Scientist: The target is the DUF4377 domain-containing protein from Erythrobacter aureus: MVLLAGCADSTTGSPPQVSLDAIPLDLLETFEGCRLRGGAVSEGYPSTCLWGGKNFRRDEANGTVGDMRVILFDIAPQTASCDFGHGPVQSCLIVNGGLFYDTIKGYSHREGQGAVIAVRRTQICDPAEINSCPADAGIFRFEFVETYMTHR

The starting minibinder is: SLENERRVSRMTLKEIFELAEKLLAEVKNPEVRRRIIEFLEGPEGMTRRVIKMKMAEILDAVEADENQ

A model of the two together, with the target as the first chain:
């Protein structure tokens, strides 16, 4: 017997059941995909990740303003305190193991619920130009594309 | 330090990353090297202000290591 779940039940479902099989191969065959699969990350710079007999380097992000690429973000369940160098200490996402001082347009984080998502990264300023990036912006803009899984 | 903050304030982000790479080639202290690597591999999620703040901190750490 299926219970009709009215508005009261809309928030009680289990996390989406999405598997690694849903992730496109071109996203898995990257440094981030390699790490997600449990590949061995080298020490040193630039870091590489070894999985399935292949080495994957971190993506080079030094293109032209307007260049865009879809990448994987593994977002931790917890946030962490982050210091922007001005104003009060804030709370930042932890993305791919590091503090993330920016936002992801179209993504709402719930504390305690991590996720593996696709994000469209667009280069918005020229790092070779002294004041190309505003002080409160980075080299990139990030837009949510899709959730592949959630985790604790 | 104020001096390193002033130095960094006059640099482009490209110059900052190039300096960090140069320092990584020269620094031997493992903890300082780790900080530089984390900086070089983390700029995707940093603003210009945060990048400059962290680079000034790296310069301070390198100087402190040299004075050991």
């Amino acid at each position: 017997m299926v219970l009709l779940a009215g508005c009261a039940d809309s928030t009680t479902g289990s996390p989406p059941q999405v598997s690694l099989d849903a992730i496109p191969l071109d996203l898995l065959e990257t440094f981030e995909g390699c790490r997600l699969r449990g590949g061995a990350v080298s020490e040193g710079y630039p870091s590489t990740c070894l999985w399935g007999g292949k080495n994957f380097r971190r993506d080079e992000a030094n293109g032209t303003v307007g260049d865009m690429r879809v990448i994987l973000f593994d977002i931790a369940p917890q946030t962490a305190s982050c210091d922007f160098g001005h104003g009060p200490v804030q709370s930042c996402l932890i993305v791919n193991g590091g503090l993330f001082y920016d936002t992801i347009k179209g993504y709402s984080h719930r504390e305690g619920q991590g996720a593996v998502i696709a994000v469209r990264r667009t280069q918005i300023c020229d790092p070779a130009e002294i004041n190309s990036c505003p002080a409160d912006a980075g080299i990139f803009r990030f837009e949510f594309v899709e959730t592949y899984m959630t985790h604790r | 330090s104020l001096e390193n903050e002033r130095r960094v304030s006059r640099m482009t982000l490209k110059e900052i990353f190039e300096l960090a790479e140069k320092l990584l080639a020269e620094v031997k202290n493992p903890e300082v090297r780790r900080r530089i690597i984390e900086f070089l591999e983390g700029p995707e999620g940093m603003t210009r202000r945060v990048i400059k703040m962290k680079m000034a901190e790296i310069l301070d750490a390198v100087e402190a290591d040299e004075n050991q």

Every structure and binding outcome here is computed, not measured.

The first candidate is M11I/E44D. Binder M11 grazes target I130, while E44 forms a salt bridge with target R121 and rests against F140 and F142. Would binding suffer?

Colleague: No, it is predicted to hold steady. Both new residues keep those contacts, so a shorter acid apparently still reaches R121. The starting design remains the parent sequence.

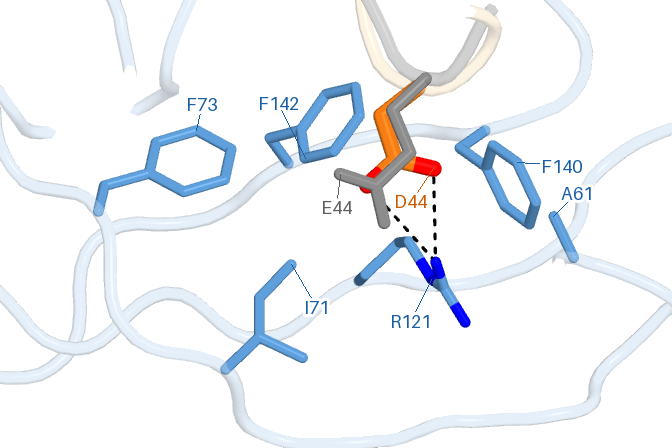
E44D is shown near target R121, F140 and F142, with the old side chain gray, the new one orange and target residues blue. Dashes in these pictures mark polar contacts in a single prediction; a bond that most other predictions lack is treated as absent in the text.

Scientist: Binder T47, in a loop, lies against target D136 and A137. Is T47V a stronger binder or a weaker one?

Colleague: A weaker one, as modelled. Valine keeps both contacts and adds target F84 and G138. It is about threonine's size, so losing a hydroxyl beside acidic D136 may be the cost.

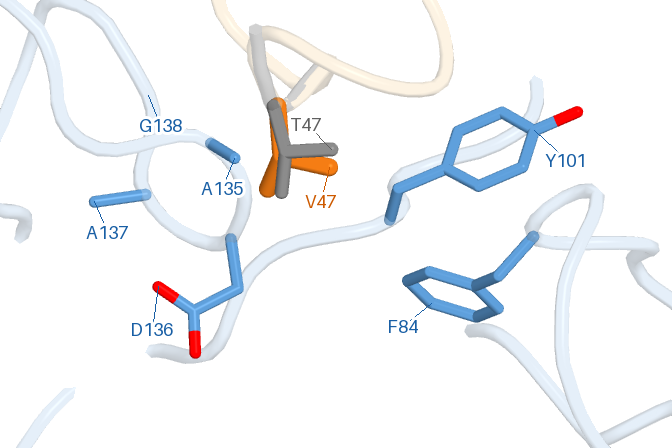
T47V is shown with target F84, D136, A137 and G138.

Scientist: Binder L13, in helix 2, touches target P127, C133 and I139, with a backbone hydrogen bond to P127. Is it true that L13I binds more poorly?

Colleague: No, predicted binding is comparable. Isoleucine preserves all of this, suggesting that the hydrophobic patch accepts either shape. The parent sequence stays.

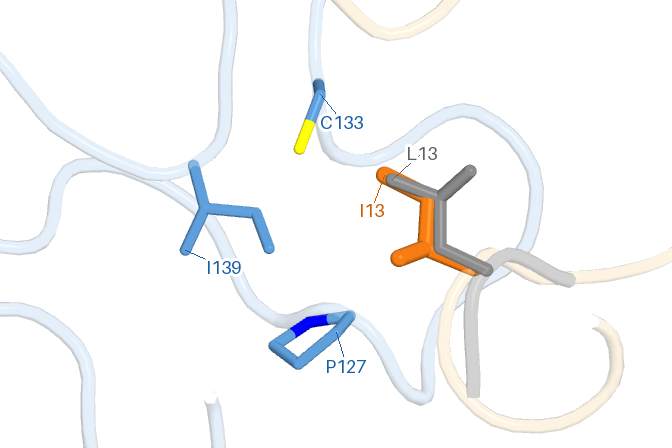
L13I is shown with target P127, C133 and I139.

Scientist: So if I introduce L13V/T47Q, at those same sites facing target C133 and D136, does binding go down?

Colleague: Yes, predicted binding drops sharply. Binder V13 loses target C133 and I139, Q47 adds target F84, and binder R48 loses its hydrogen bond to target N131. Valine may be too short, though either substitution could be responsible.

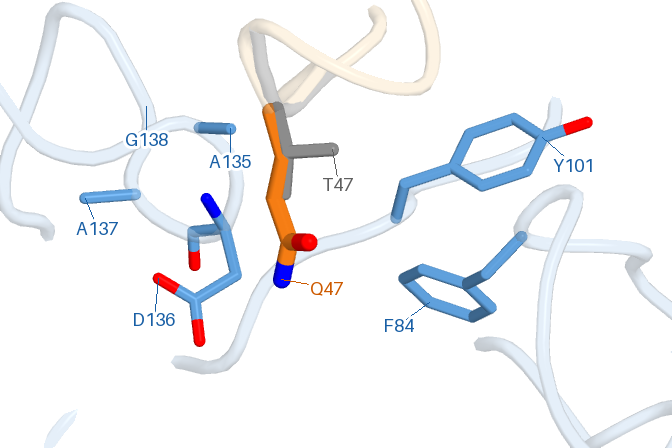
T47Q is shown with target F84, D136 and A137.

Scientist: Binder F17 shares target I139 with L13. Quick check on L13F/F17W: gain, loss, or wash?

Colleague: A predicted loss. Binder F13 keeps target P127 and I139 but gives up C133, and W17 makes no lasting contact. Together, the larger side chains may fit this patch poorly.

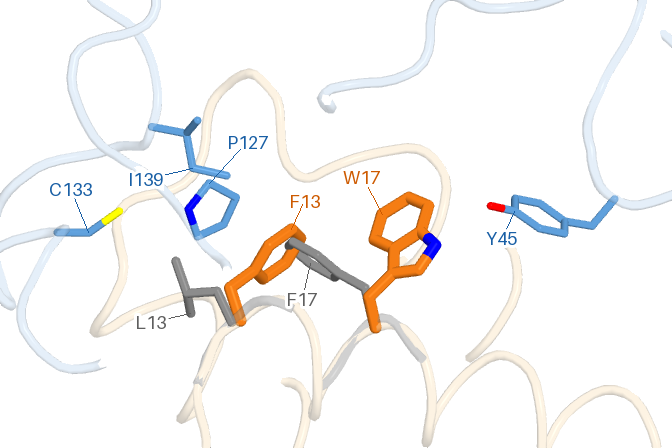
L13F/F17W is shown with target Y45, P127, C133 and I139.

Scientist: Binder E21 hydrogen-bonds to target Y45. R48, in helix 4, bonds to target N131 and the C133 backbone, and lies along C133, P134 and A135. Would E21K/R48M hurt binding?

Colleague: No, it is expected to hold, and the parent sequence stays. K21 trades Y45 for a salt bridge with target E60. M48 loses the side-chain hydrogen bonds but keeps the packing, with backbone bonds to target A135 and A137. Arginine's long stem may matter more than its charge, unless K21 compensates.

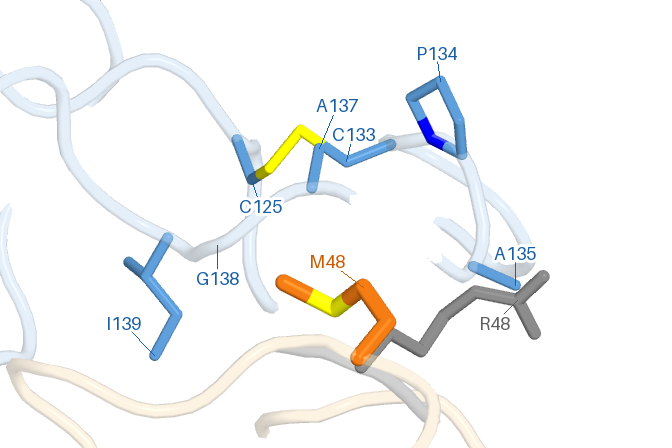
R48M is shown with target C133, P134, A135 and A137.

Scientist: Binder K54 leans on and hydrogen-bonds to target Y101, as E21 does with target Y45. Which describes E21Y/K54S better, stronger or weaker?

Colleague: Much weaker, by prediction. Y21 touches Y45 without the hydrogen bond, and S54 has no stable contact. The previous candidate tolerates losing both bonds, so that alone cannot explain it; perhaps the difference is that no salt bridge compensates here.

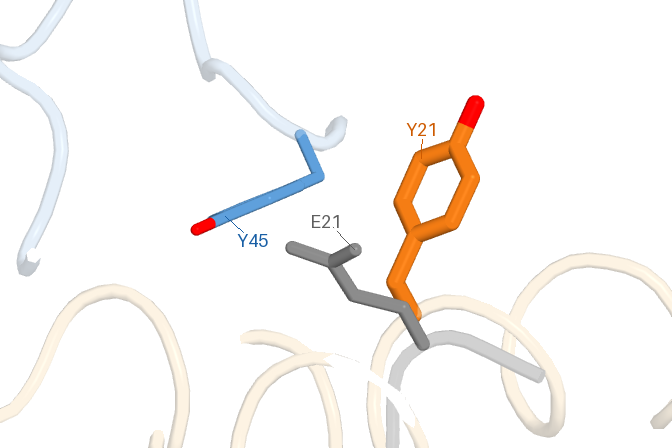
E21Y is shown with target Y45.

Scientist: Binder T12, in a loop, touches target A128, E129 and I130, and E44 pairs with target R121. Am I right that T12S/E44D binds more poorly?

Colleague: No, computed binding is comparable. Serine gives up only E129, and aspartate again keeps the salt bridge, so both sites seem to tolerate trimming. Neither substitution is adopted here.

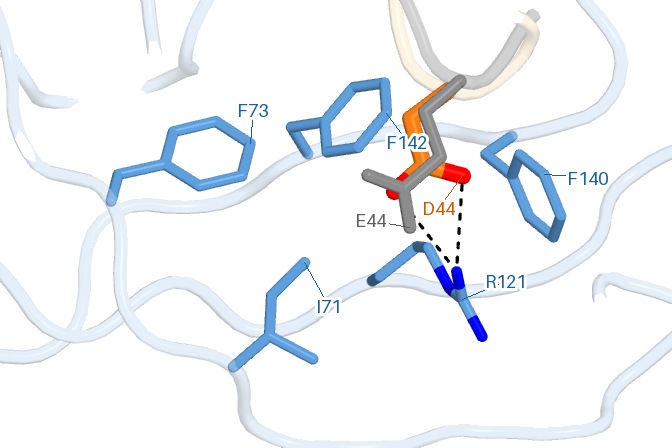
E44D is shown with target R121, F140 and F142.

Scientist: If I introduce T47E, where threonine meets target D136 and A137, does binding fall?

Colleague: Yes, steeply in the prediction. Glutamate adds target F84, but binder R49 loses its salt bridge with D136. A negative charge beside that aspartate probably repels it and disturbs the pairing.

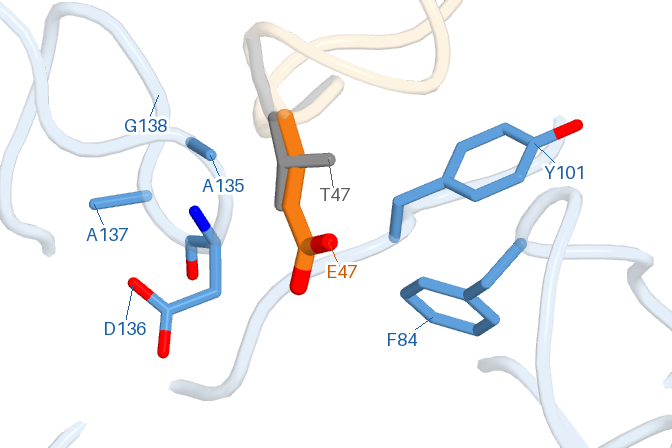
T47E is shown with target F84, D136 and A137.

Scientist: Binder T12 touches target A128 through I130, while loop residue G42 has no steady partner. T12S/G42F: gain, loss, or wash?

Colleague: A predicted gain, and this becomes the parent sequence. S12 again drops E129, while F42 settles against target V95, G98 and F100. Binder G45 loses a backbone bond to target D102. Covering new nonpolar surface is a plausible reason for the gain, though neither substitution appears alone.

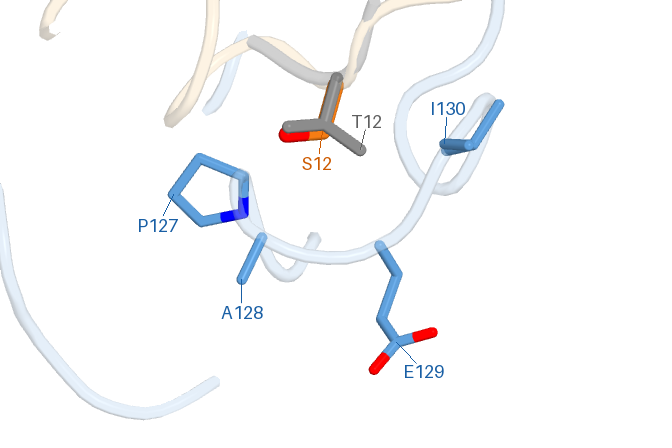
T12S is shown with target A128, E129 and I130.

Scientist: With binder F42 on target V95, G98 and F100, would binding suffer from F42Y?

Colleague: Yes, it is predicted to suffer. Tyrosine touches the same residues, so the contacts don't explain it. Its hydroxyl may be partly buried without a partner.

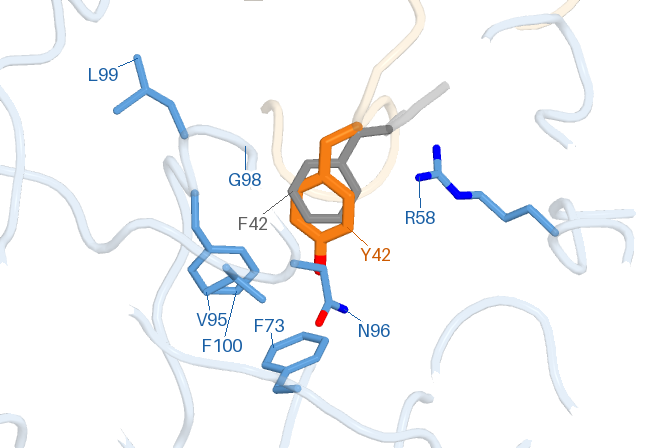
F42Y is shown with target V95, G98 and F100.

Scientist: R10K/F42N replaces that same ring, along with a helix 1 arginine that brushes target I130. Stronger or weaker?

Colleague: Neither; modelled binding is equivalent, and the parent sequence keeps R10 and F42. K10 still brushes I130, while N42 exchanges the ring's packing for a hydrogen bond to the backbone of target L99. A well-placed polar contact can apparently stand in for the ring.

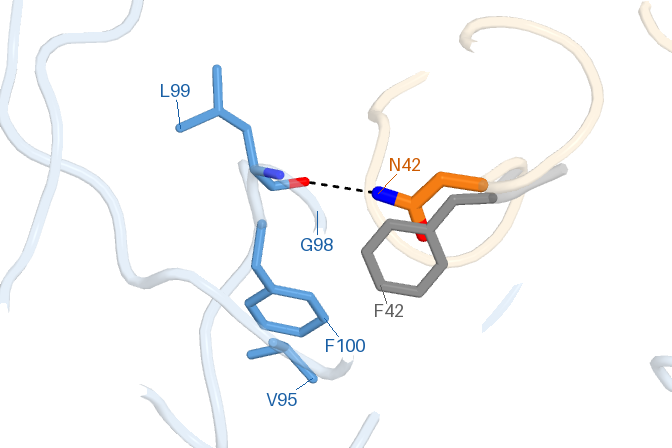
F42N is shown with target V95, G98, L99 and F100.

Scientist: In the parent sequence, F17 now only skims target I139. Is it true that F17L binds more poorly?

Colleague: Yes, far more poorly, the predictions say. Leucine just grazes target A61. Elsewhere, binder L13 loses target C133, binder R48 loses target P134, and binder R49 loses its hydrogen bond to target H86. The ring may support neighbouring interface residues despite touching little itself.

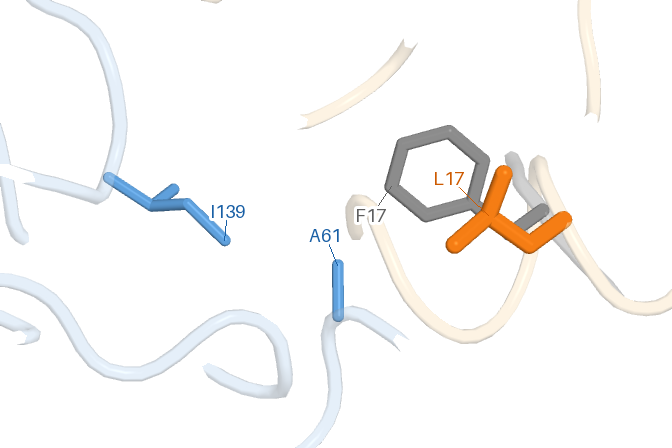
F17L is shown with target A61 and I139.

Scientist: Binder G45, in a loop, makes just a backbone hydrogen bond with target Y101. So with G45F, does binding go down?

Colleague: No, predicted binding goes up, and G45F joins the parent sequence. Phenylalanine keeps that bond and nestles among target F73, V95, L99 and F100, probably filling a hydrophobic site that glycine leaves open. Binder F42 shifts from V95 and F100 toward target R58 and G97.

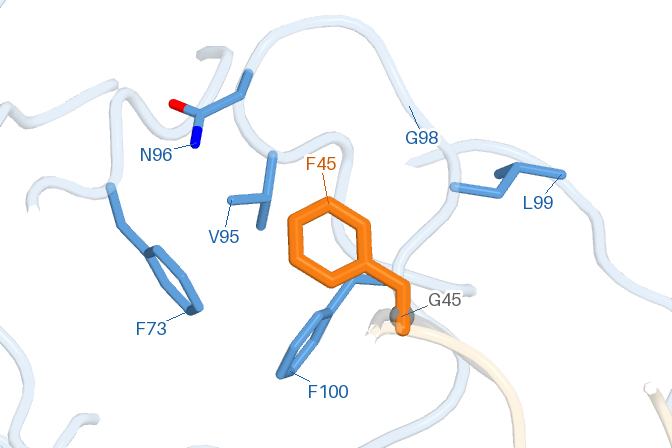
G45F is shown with target F73, V95, L99 and F100.

Scientist: Binder L40, in helix 3, touches target Y45. R49, in helix 4, hydrogen-bonds to target H86 and pairs with D136. L40P/R49F: gain, loss, or wash?

Colleague: A large predicted loss. P40 still touches Y45, and F49 lies on target F84, G85 and H86, but both of arginine's side-chain bonds vanish. Binder E41 also loses its salt bridge with target R58. Lost charge pairing and proline straining the helix could each contribute.

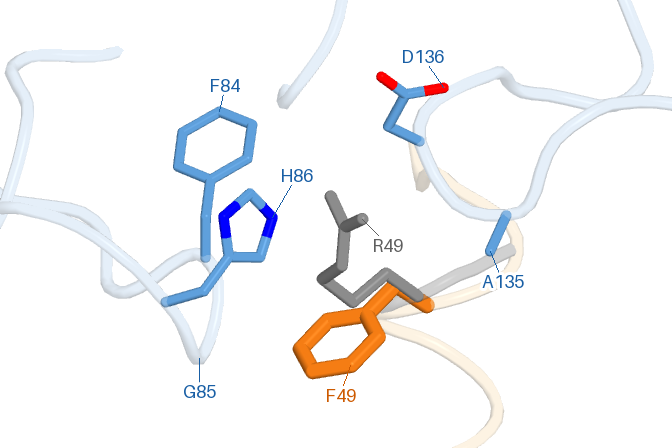
R49F is shown with target F84, G85, H86 and D136.

Scientist: Binder K14, in helix 2, touches target A128 and bonds backbone to backbone with P127. Would K14R hurt binding?

Colleague: No, it is expected to hold steady. Arginine makes the same contacts, plausibly because the hydrogen bond doesn't involve the side chain. The parent sequence keeps K14.

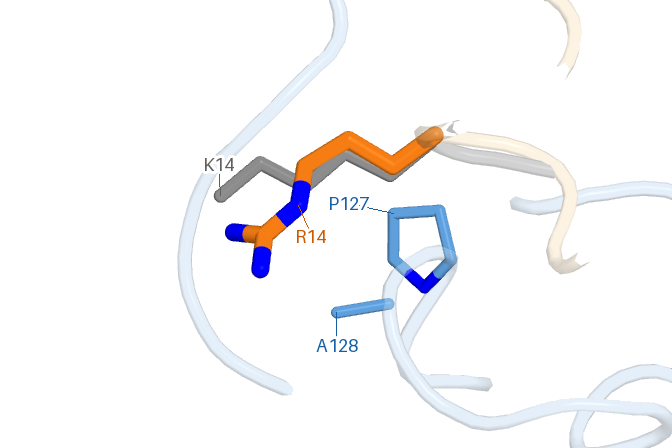
K14R is shown with target P127 and A128.

Scientist: Back at binder T47, against target D136 and A137, is T47H stronger or weaker?

Colleague: Neither, as computed, so T47 stays. Histidine keeps those contacts and hydrogen-bonds to target D102 and the backbones of Y101 and D136. Unlike valine, glutamine and glutamate, it finds polar partners and stays off target F84, which may explain why it is tolerated.

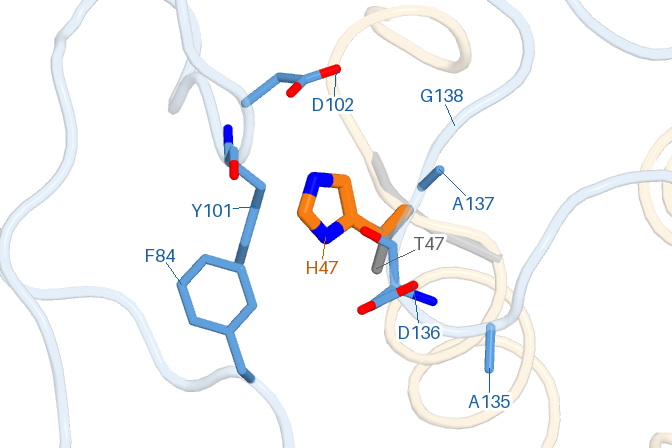
T47H is shown with target Y101, D102, D136 and A137.

Scientist: Binder F45 sits among target F73, V95, L99 and F100, and V50, in helix 4, touches target F84 and Y101. Is it true that F45M/V50R binds more poorly?

Colleague: Yes, predicted binding is far poorer. The binder's placement is too uncertain to describe new contacts. Removing the ring or forcing a long, charged side chain against two aromatics could each be to blame.

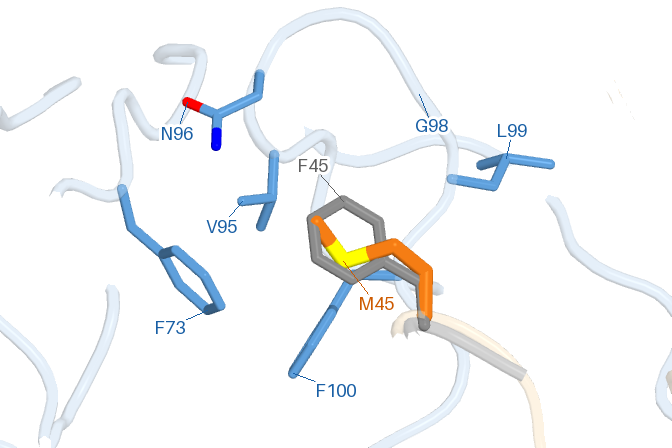
F45M is shown with target F73, V95, L99 and F100.

Scientist: Which design comes out best overall?

Colleague: T12S/G42F/G45F, which has a confidently modelled interface and is predicted to bind far better than the start: SLENERRVSRMSLKEIFELAEKLLAEVKNPEVRRRIIEFLEFPEFMTRRVIKMKMAEILDAVEADENQ

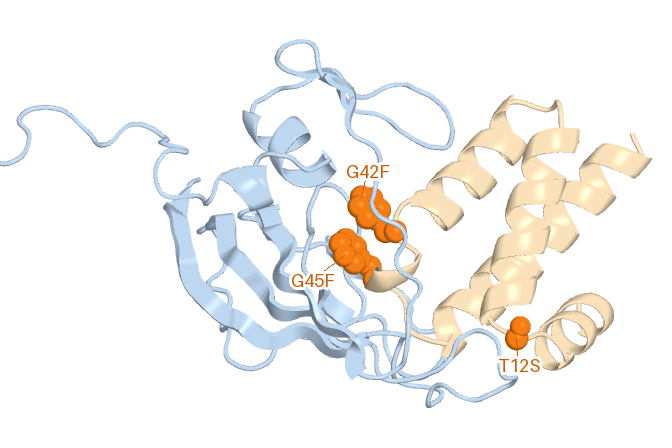
The final complex is shown with the target pale blue, the binder pale orange and the side chains of T12S/G42F/G45F as orange spheres.

Scientist: What does this target want from a binder?

Colleague: The predictions most clearly favor phenylalanine at binder position 45, against target F73, V95, L99 and F100. At binder position 42, phenylalanine or asparagine fares better than tyrosine, at least while 45 is glycine. They also favor leucine or isoleucine at 13, phenylalanine at 17, and threonine or histidine at 47.

On evidence from paired substitutions, they favor keeping binder R49 for target H86 and D136, binder E21 and L40 for target Y45, and binder V50 and K54 for target Y101. Binder position 48 accepts a long arginine or methionine, 44 either acid, and 10, 11, 12 and 14 conservative changes.

They argue against an acid or valine at binder position 47 and leucine at 17, and, less certainly, against valine or phenylalanine at 13, proline at 40 and arginine at 50.